# Designing a nanobody against an Mth938-like domain-containing protein

Target, an Mth938-like domain-containing protein: MKLQLDRPDGLNTFTAYGEGYVSVNGIRHSCNLAVLPERLIPDWTQATFDTLRVEDFAWLASLDAEIILLGTGNRLRFPTPDLMRPLAQAQKGLEVMDLPAACRTYNVLIGEGRKVAAGLLLA

Starting nanobody, numbered sequentially rather than by an antibody scheme: QVQLQESGGGLVQAGGSLRLSCAASGSTSSIFRMGWYRQAPGKEREFVAAIYSVGITSYADSVKGRFTISRDNAKNTVYLQMNSLKPEDTAVYYCAVRDLERPGEKYWGQGTQVTVSS

Modelled complex:
Amino acid sequence: MKLQLDRPDGLNTFTAYGEGYVSVNGIRHSCNLAVLPERLIPDWTQATFDTLRVEDFAWLASLDAEIILLGTGNRLRFPTPDLMRPLAQAQKGLEVMDLPAACRTYNVLIGEGRKVAAGLLLA
Amino acid sequence: QVQLQESGGGLVQAGGSLRLSCAASGSTSSIFRMGWYRQAPGKEREFVAAIYSVGITSYADSVKGRFTISRDNAKNTVYLQMNSLKPEDTAVYYCAVRDLERPGEKYWGQGTQVTVSS
Repeated sequence: MKLQLDRPDGLNTFTAYGEGYVSVNGIRHSCNLAVLPERLIPDWTQATFDTLRVEDFAWLASLDAEIILLGTGNRLRFPTPDLMRPLAQAQKGLEVMDLPAACRTYNVLIGEGRKVAAGLLLA
Repeated sequence: QVQLQESGGGLVQAGGSLRLSCAASGSTSSIFRMGWYRQAPGKEREFVAAIYSVGITSYADSVKGRFTISRDNAKNTVYLQMNSLKPEDTAVYYCAVRDLERPGEKYWGQGTQVTVSS
């Protein structure tokens, strides 16, 4: 799926997604990827959704962003509340969605000038 | 690069207390997790305690209620207050950090010996 969005110059935006990949600024990535407006962090976790731990959420909470998107891959799945505690302690919003929704939502929020980061699981 | 320097180890009687320190220097701005591990002779290194930049703490079951981890952000230093020490706490204690850029990797200190005598 290719994405058609107005984007700010020089910022990371999703330009495509598909099975097992996302593209950021035209470059394909096939790993669990964290995306911020000005940086990419490949392999931000070695976990699958079912092996996510509180440390993964503490890592997300430490990012320089106000809104954190968790993309759960090809289907929507919700972490337990205990896992999400670091986001609450950091007073950051966490939005959980599947991969396509995470890519689209990130691009919208970037276009609105919001401080957003997306932590993506590809499966 | 991050450099880690542990201190505060030594010999203590069972029931006593020690406070370990680990000072981080170098490229410290991206550290999100600082923690302690320990290794007794002939055993694998095991997790003891960690503190995250967001203030969350975590402890191994064997030390809960006896050990307290804390951090001084101005000094990039993590502390482990160890109370009610037992002979089975005898080990080399290692400081470890993880940073935001390579979250799957740990950076280790050289270790400090803690010996608890009966």

Nothing here is measured; all structures and effects on binding are computed predictions.

## The CDR3 and CDR2 loops

Problem: The first working design is the starting nanobody, which cannot be placed reliably on the target, so its CDR3 residue Asp99 has no assignable contacts. Is the Asp99Ile variant predicted to strengthen or weaken binding?

Solution: Predicted to strengthen it, and the change is kept. Ile99 only grazes target Trp59, so removing a negative charge may matter more than adding a contact.

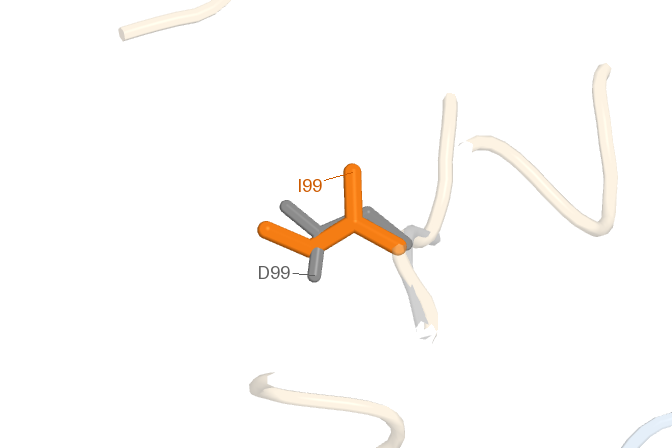
Asp99Ile, with the old side chain gray and the new one orange; target residues, blue in other close-ups, are too distant to be drawn. Throughout, dashed lines are the polar contacts of just the one model drawn; a bond that most other predictions lack is treated as absent in the text.

Problem: In CDR2, Tyr52 rests against target Glu55 and Ala58. Say whether Tyr52Asp hurts or helps predicted binding.

Solution: It hurts greatly, and Tyr52 stays. No reliable pose remains. Aspartate probably loses the ring's packing and brings a negative charge near Glu55.

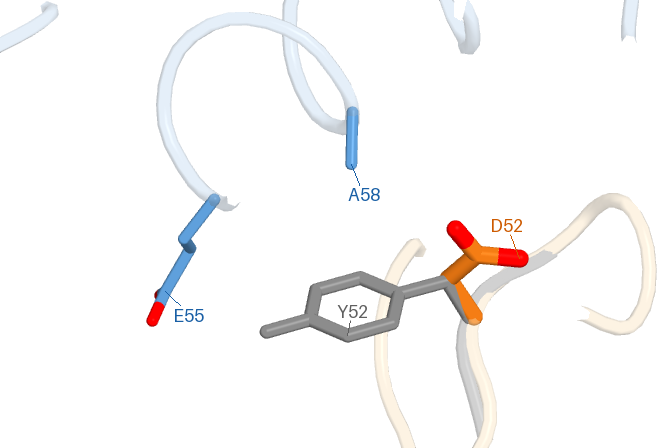
Tyr52Asp overlaid on the earlier design's pose, with target Glu55 and Ala58.

Problem: In CDR3, Pro103 lies against target Trp44 and Trp59. Tag the prediction for Pro103Leu as better, worse or tie.

Solution: Worse, by a wide margin, so proline remains. The variant has no dependable placement, suggesting that proline's compact ring suits the tryptophans or holds the loop in shape.

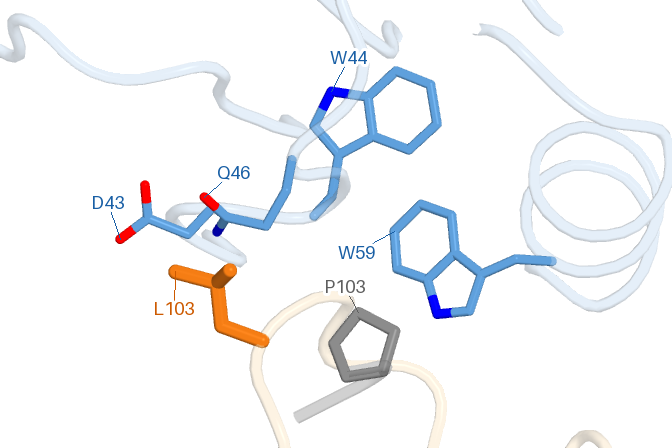
Pro103Leu overlaid on the earlier design's pose, with target Asp43, Trp44, Gln46 and Trp59.

Problem: Binder Tyr52 still touches target Glu55 and Ala58. Is the Tyr52Leu variant predicted to strengthen or weaken binding?

Solution: Predicted to weaken it, and the change is dropped. Leu52 reaches Ala58 but not Glu55. Binder Val54 loses its contact with target Ala61 and its backbone hydrogen bond to Gln89, meeting Pro86 instead, while binder Ile56 picks up target Arg85. Leucine seems to replace only part of the ring's packing.

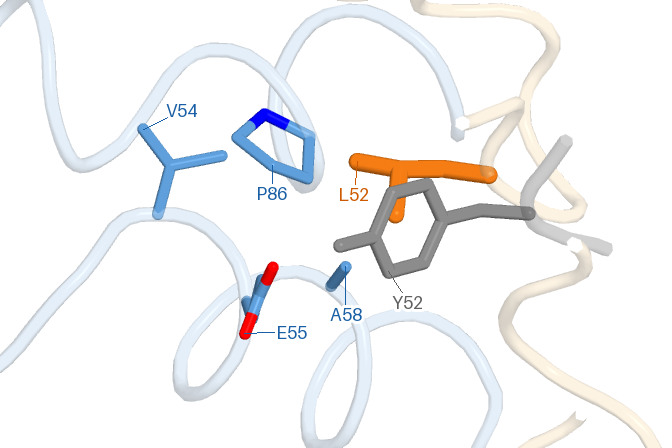
Tyr52Leu, with target Val54, Glu55, Ala58 and Pro86.

## Around target Glu55 and Ser62

Problem: In CDR1, Arg33 just brushes target Glu55. Say whether Arg33Phe hurts or helps predicted binding.

Solution: It helps, and Phe33 joins the working design. It makes no consistent contact with the target, so contacts do not explain the gain.

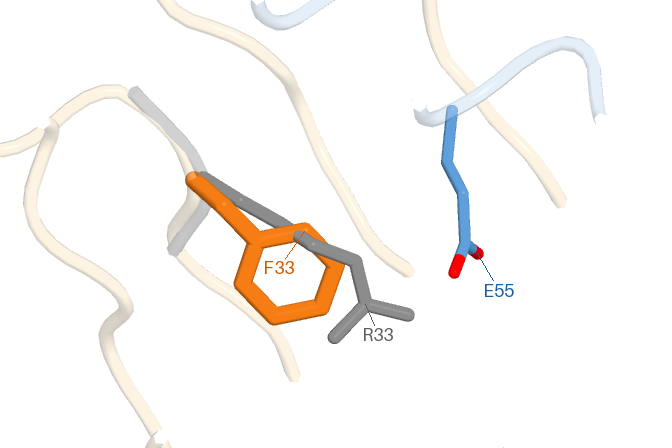
Arg33Phe, with target Glu55.

Problem: In CDR2, Ser53 forms a hydrogen bond with target Ser62. Tag the prediction for Ser53Arg as better, worse or tie.

Solution: Worse, so serine stays. Arg53 leans on Ser62 and hydrogen bonds to its backbone. A small hydroxyl group may suit this close approach better than a long, flexible, charged side chain.

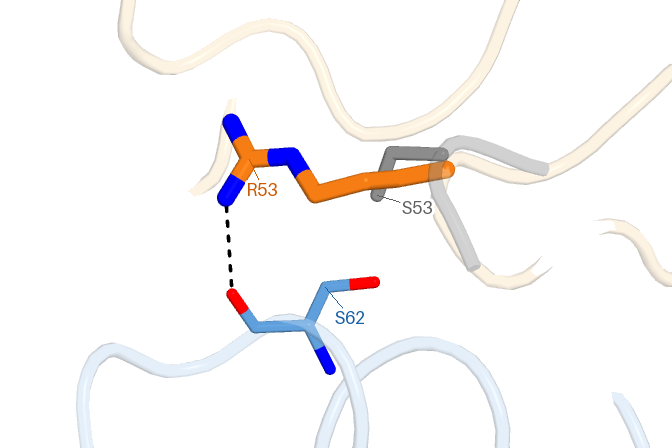
Ser53Arg, with target Ser62.

Problem: In CDR3, Arg98 forms a salt bridge with target Glu55. Is the Arg98Leu variant predicted to strengthen or weaken binding?

Solution: Predicted to weaken it sharply, and the change is discarded. The pose becomes uncertain, probably because leucine has no positive charge to pair with Glu55.

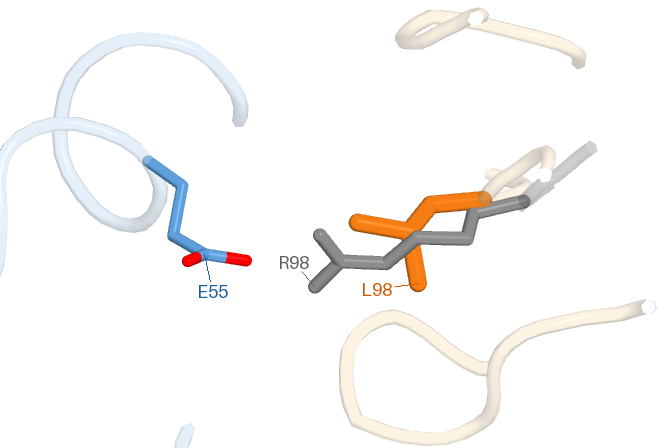
Arg98Leu, with target Glu55.

Problem: Binder Arg98 is still paired with target Glu55. Say whether Arg98Lys hurts or helps predicted binding.

Solution: It helps, and the change is carried forward. Lys98 preserves the salt bridge and also packs against Glu55. Alongside the leucine result, this suggests that positive charge is the main requirement and that the slimmer lysine fits more snugly.

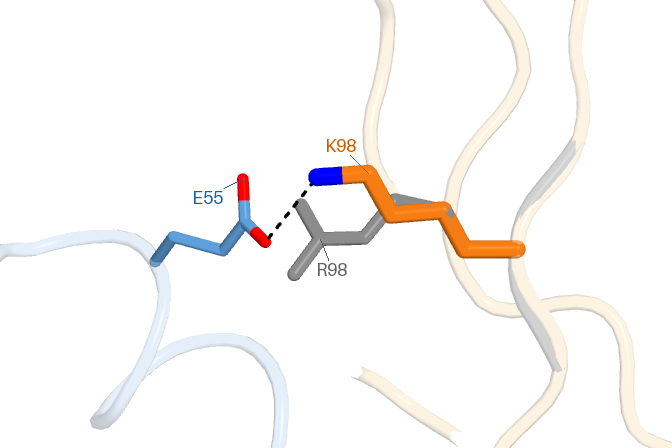
Arg98Lys, with target Glu55.

Problem: Binder Tyr52 now hydrogen bonds to target Glu55, besides resting on Glu55 and Ala58. Tag the prediction for Tyr52Ser as better, worse or tie.

Solution: Much worse, so tyrosine is retained. The nanobody can no longer be positioned with confidence. Serine has a hydroxyl too, but likely lacks the reach and packing surface that the ring provides.

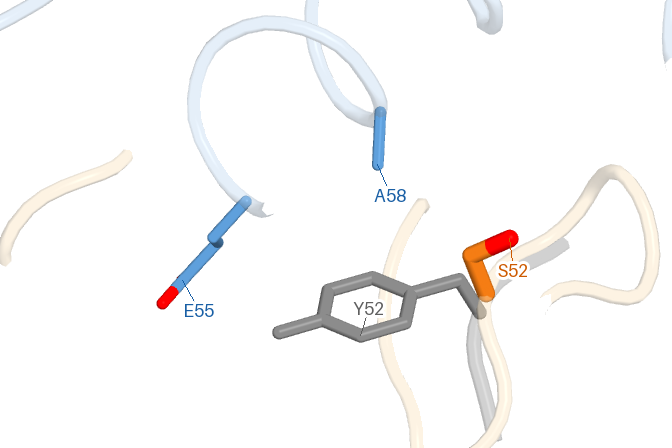
Tyr52Ser, with target Glu55 and Ala58.

## The target's tryptophans

Problem: With Phe33 and Lys98 now in the working design, its Pro103 still sits against target Trp44 and Trp59. Is Pro103Leu predicted to strengthen or weaken binding in this setting?

Solution: Predicted to weaken it severely again, so it is set aside. Leu103 touches target Thr45 instead of the tryptophans, and binder Leu100 loses contact with target Ser62. Being hydrophobic is apparently not enough here.

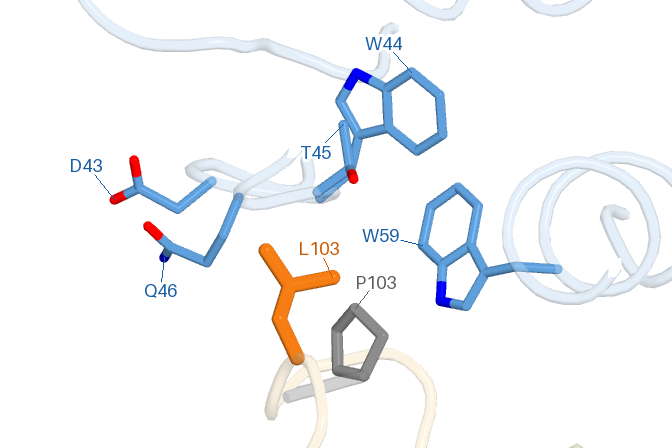
Pro103Leu, with target Asp43, Trp44, Thr45, Gln46 and Trp59.

Problem: In CDR1, Phe32 presses against target Trp59. Say whether Phe32Ile hurts or helps predicted binding.

Solution: It hurts badly, and Phe32 stays. No trustworthy pose emerges. Branched isoleucine probably cannot match the broad surface that a phenyl ring offers tryptophan.

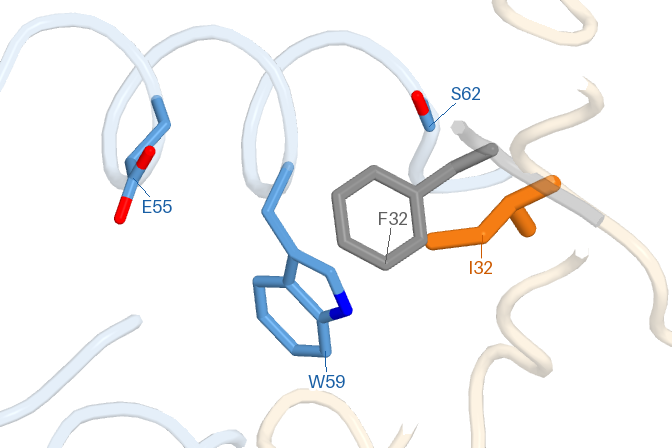
Phe32Ile, with target Glu55, Trp59 and Ser62.

Problem: Binder Pro103 contacts target Trp44 and Trp59. Tag the prediction for Pro103Arg as better, worse or tie.

Solution: Worse, though less so than leucine, and proline is kept. Arg103 forms salt bridges with target Glu55 and Asp56, hydrogen bonds to the Trp44 backbone, and lies against Asp56 and Trp59. Binder Phe32 gains contact with target Glu55, while binder Leu100 loses target Ser62. The new polar contacts seem to compensate only partly for proline's shape and rigidity.

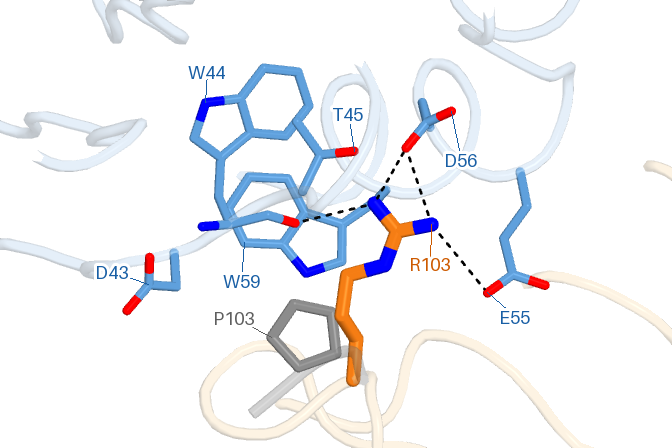
Pro103Arg, with target residues including Trp44, Glu55, Asp56 and Trp59.

## Across the target's helices

Problem: Binder Tyr52 touches target Glu55 and Ala58, with a hydrogen bond to Glu55. Is Tyr52Asp predicted to strengthen or weaken binding in the current working design?

Solution: Predicted to weaken it greatly, as before, and it is not adopted. The pose is again unreliable. Leucine, serine and aspartate all fall short, which points to the aromatic ring as the important feature.

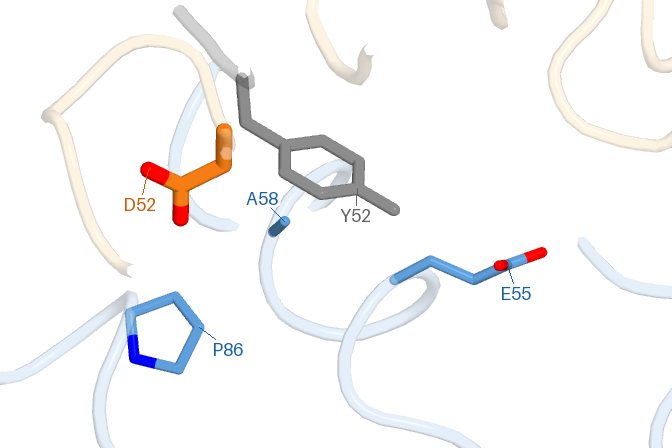
Tyr52Asp, with target Glu55, Ala58 and Pro86.

Problem: In CDR2, Ile56 rests on target Pro86 and Gln89. Say whether Ile56Leu hurts or helps predicted binding.

Solution: Neither; predicted binding stays about the same, and Ile56 remains. Leu56 only skims target Val54, Arg85, Pro86 and Gln89, so tight packing may matter little at this position.

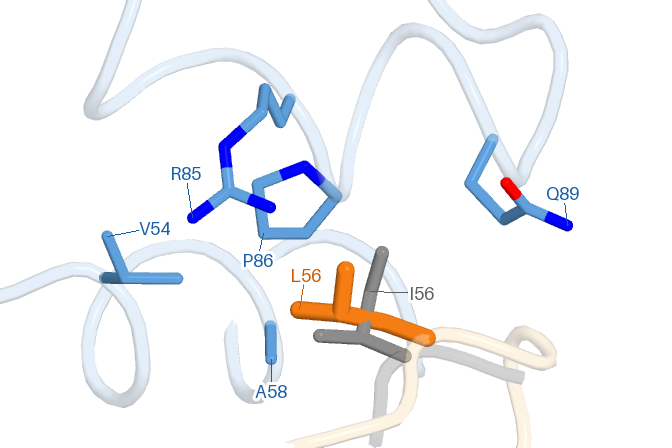
Ile56Leu, with target Val54, Ala58, Arg85, Pro86 and Gln89.

Problem: Binder Phe32 lies against target Trp59. Tag the prediction for Phe32His as better, worse or tie.

Solution: Far worse, so phenylalanine stays. His32 contacts target Trp59 and Ser62, and binder Pro103 gains target Ile41. However, binder Tyr52 loses its hydrogen bond and packing with target Glu55, and binder Ser53 loses its hydrogen bond to target Ser62. The smaller, polar ring may shift the interface at CDR2's expense.

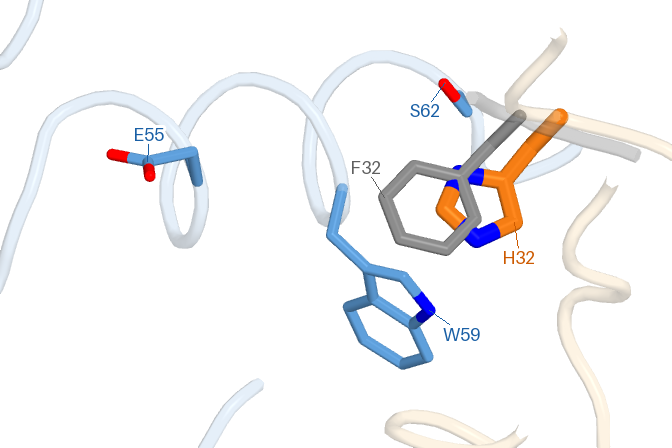
Phe32His, with target Glu55, Trp59 and Ser62.

## The whole interface

The best design carries Asp99Ile, Arg33Phe and Arg98Lys. It is predicted to bind far better than the starting nanobody, and its interface is modelled with confidence.

Final sequence: QVQLQESGGGLVQAGGSLRLSCAASGSTSSIFFMGWYRQAPGKEREFVAAIYSVGITSYADSVKGRFTISRDNAKNTVYLQMNSLKPEDTAVYYCAVKILERPGEKYWGQGTQVTVSS

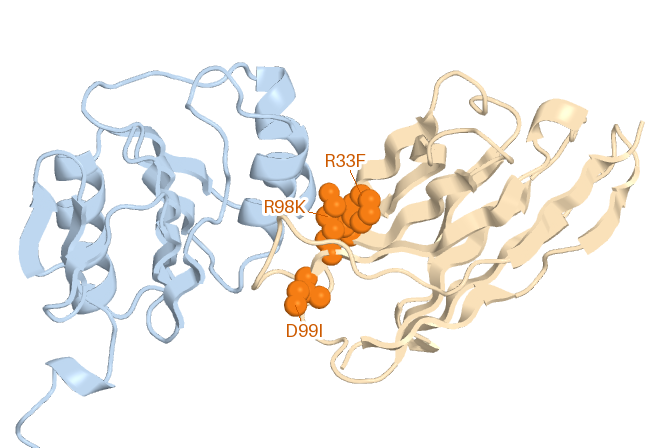
The final complex, with the target pale blue, the binder pale orange and side chains that differ from the start as orange spheres.

The predictions favor a binder that grips the target helix bearing Glu55, Ala58, Trp59 and Ser62. Against Glu55, they favor a positive charge at binder position 98, preferably lysine, and tyrosine at 52, which also covers Ala58. Target Trp59 is best served by phenylalanine at binder position 32 and proline at 103, which also meets Trp44. Target Ser62 is better matched by serine than by arginine at binder position 53. Hydrophobic Phe33 and Ile99 are preferred to the binder's original charged residues, despite little direct contact.

Other modelled contacts are untested. Binder Leu100 touches target Trp59 and Ser62 and makes a backbone hydrogen bond to Trp59, binder Glu101 forms a salt bridge with target Arg39, and binder Val54 sits on target Ala61 and Ala90.

On the binder, position 56 tolerates isoleucine or leucine, but the predictions disfavor removing the charge at 98, losing the ring at 52, or replacing Phe32 or Pro103, even with a residue that offers new contacts.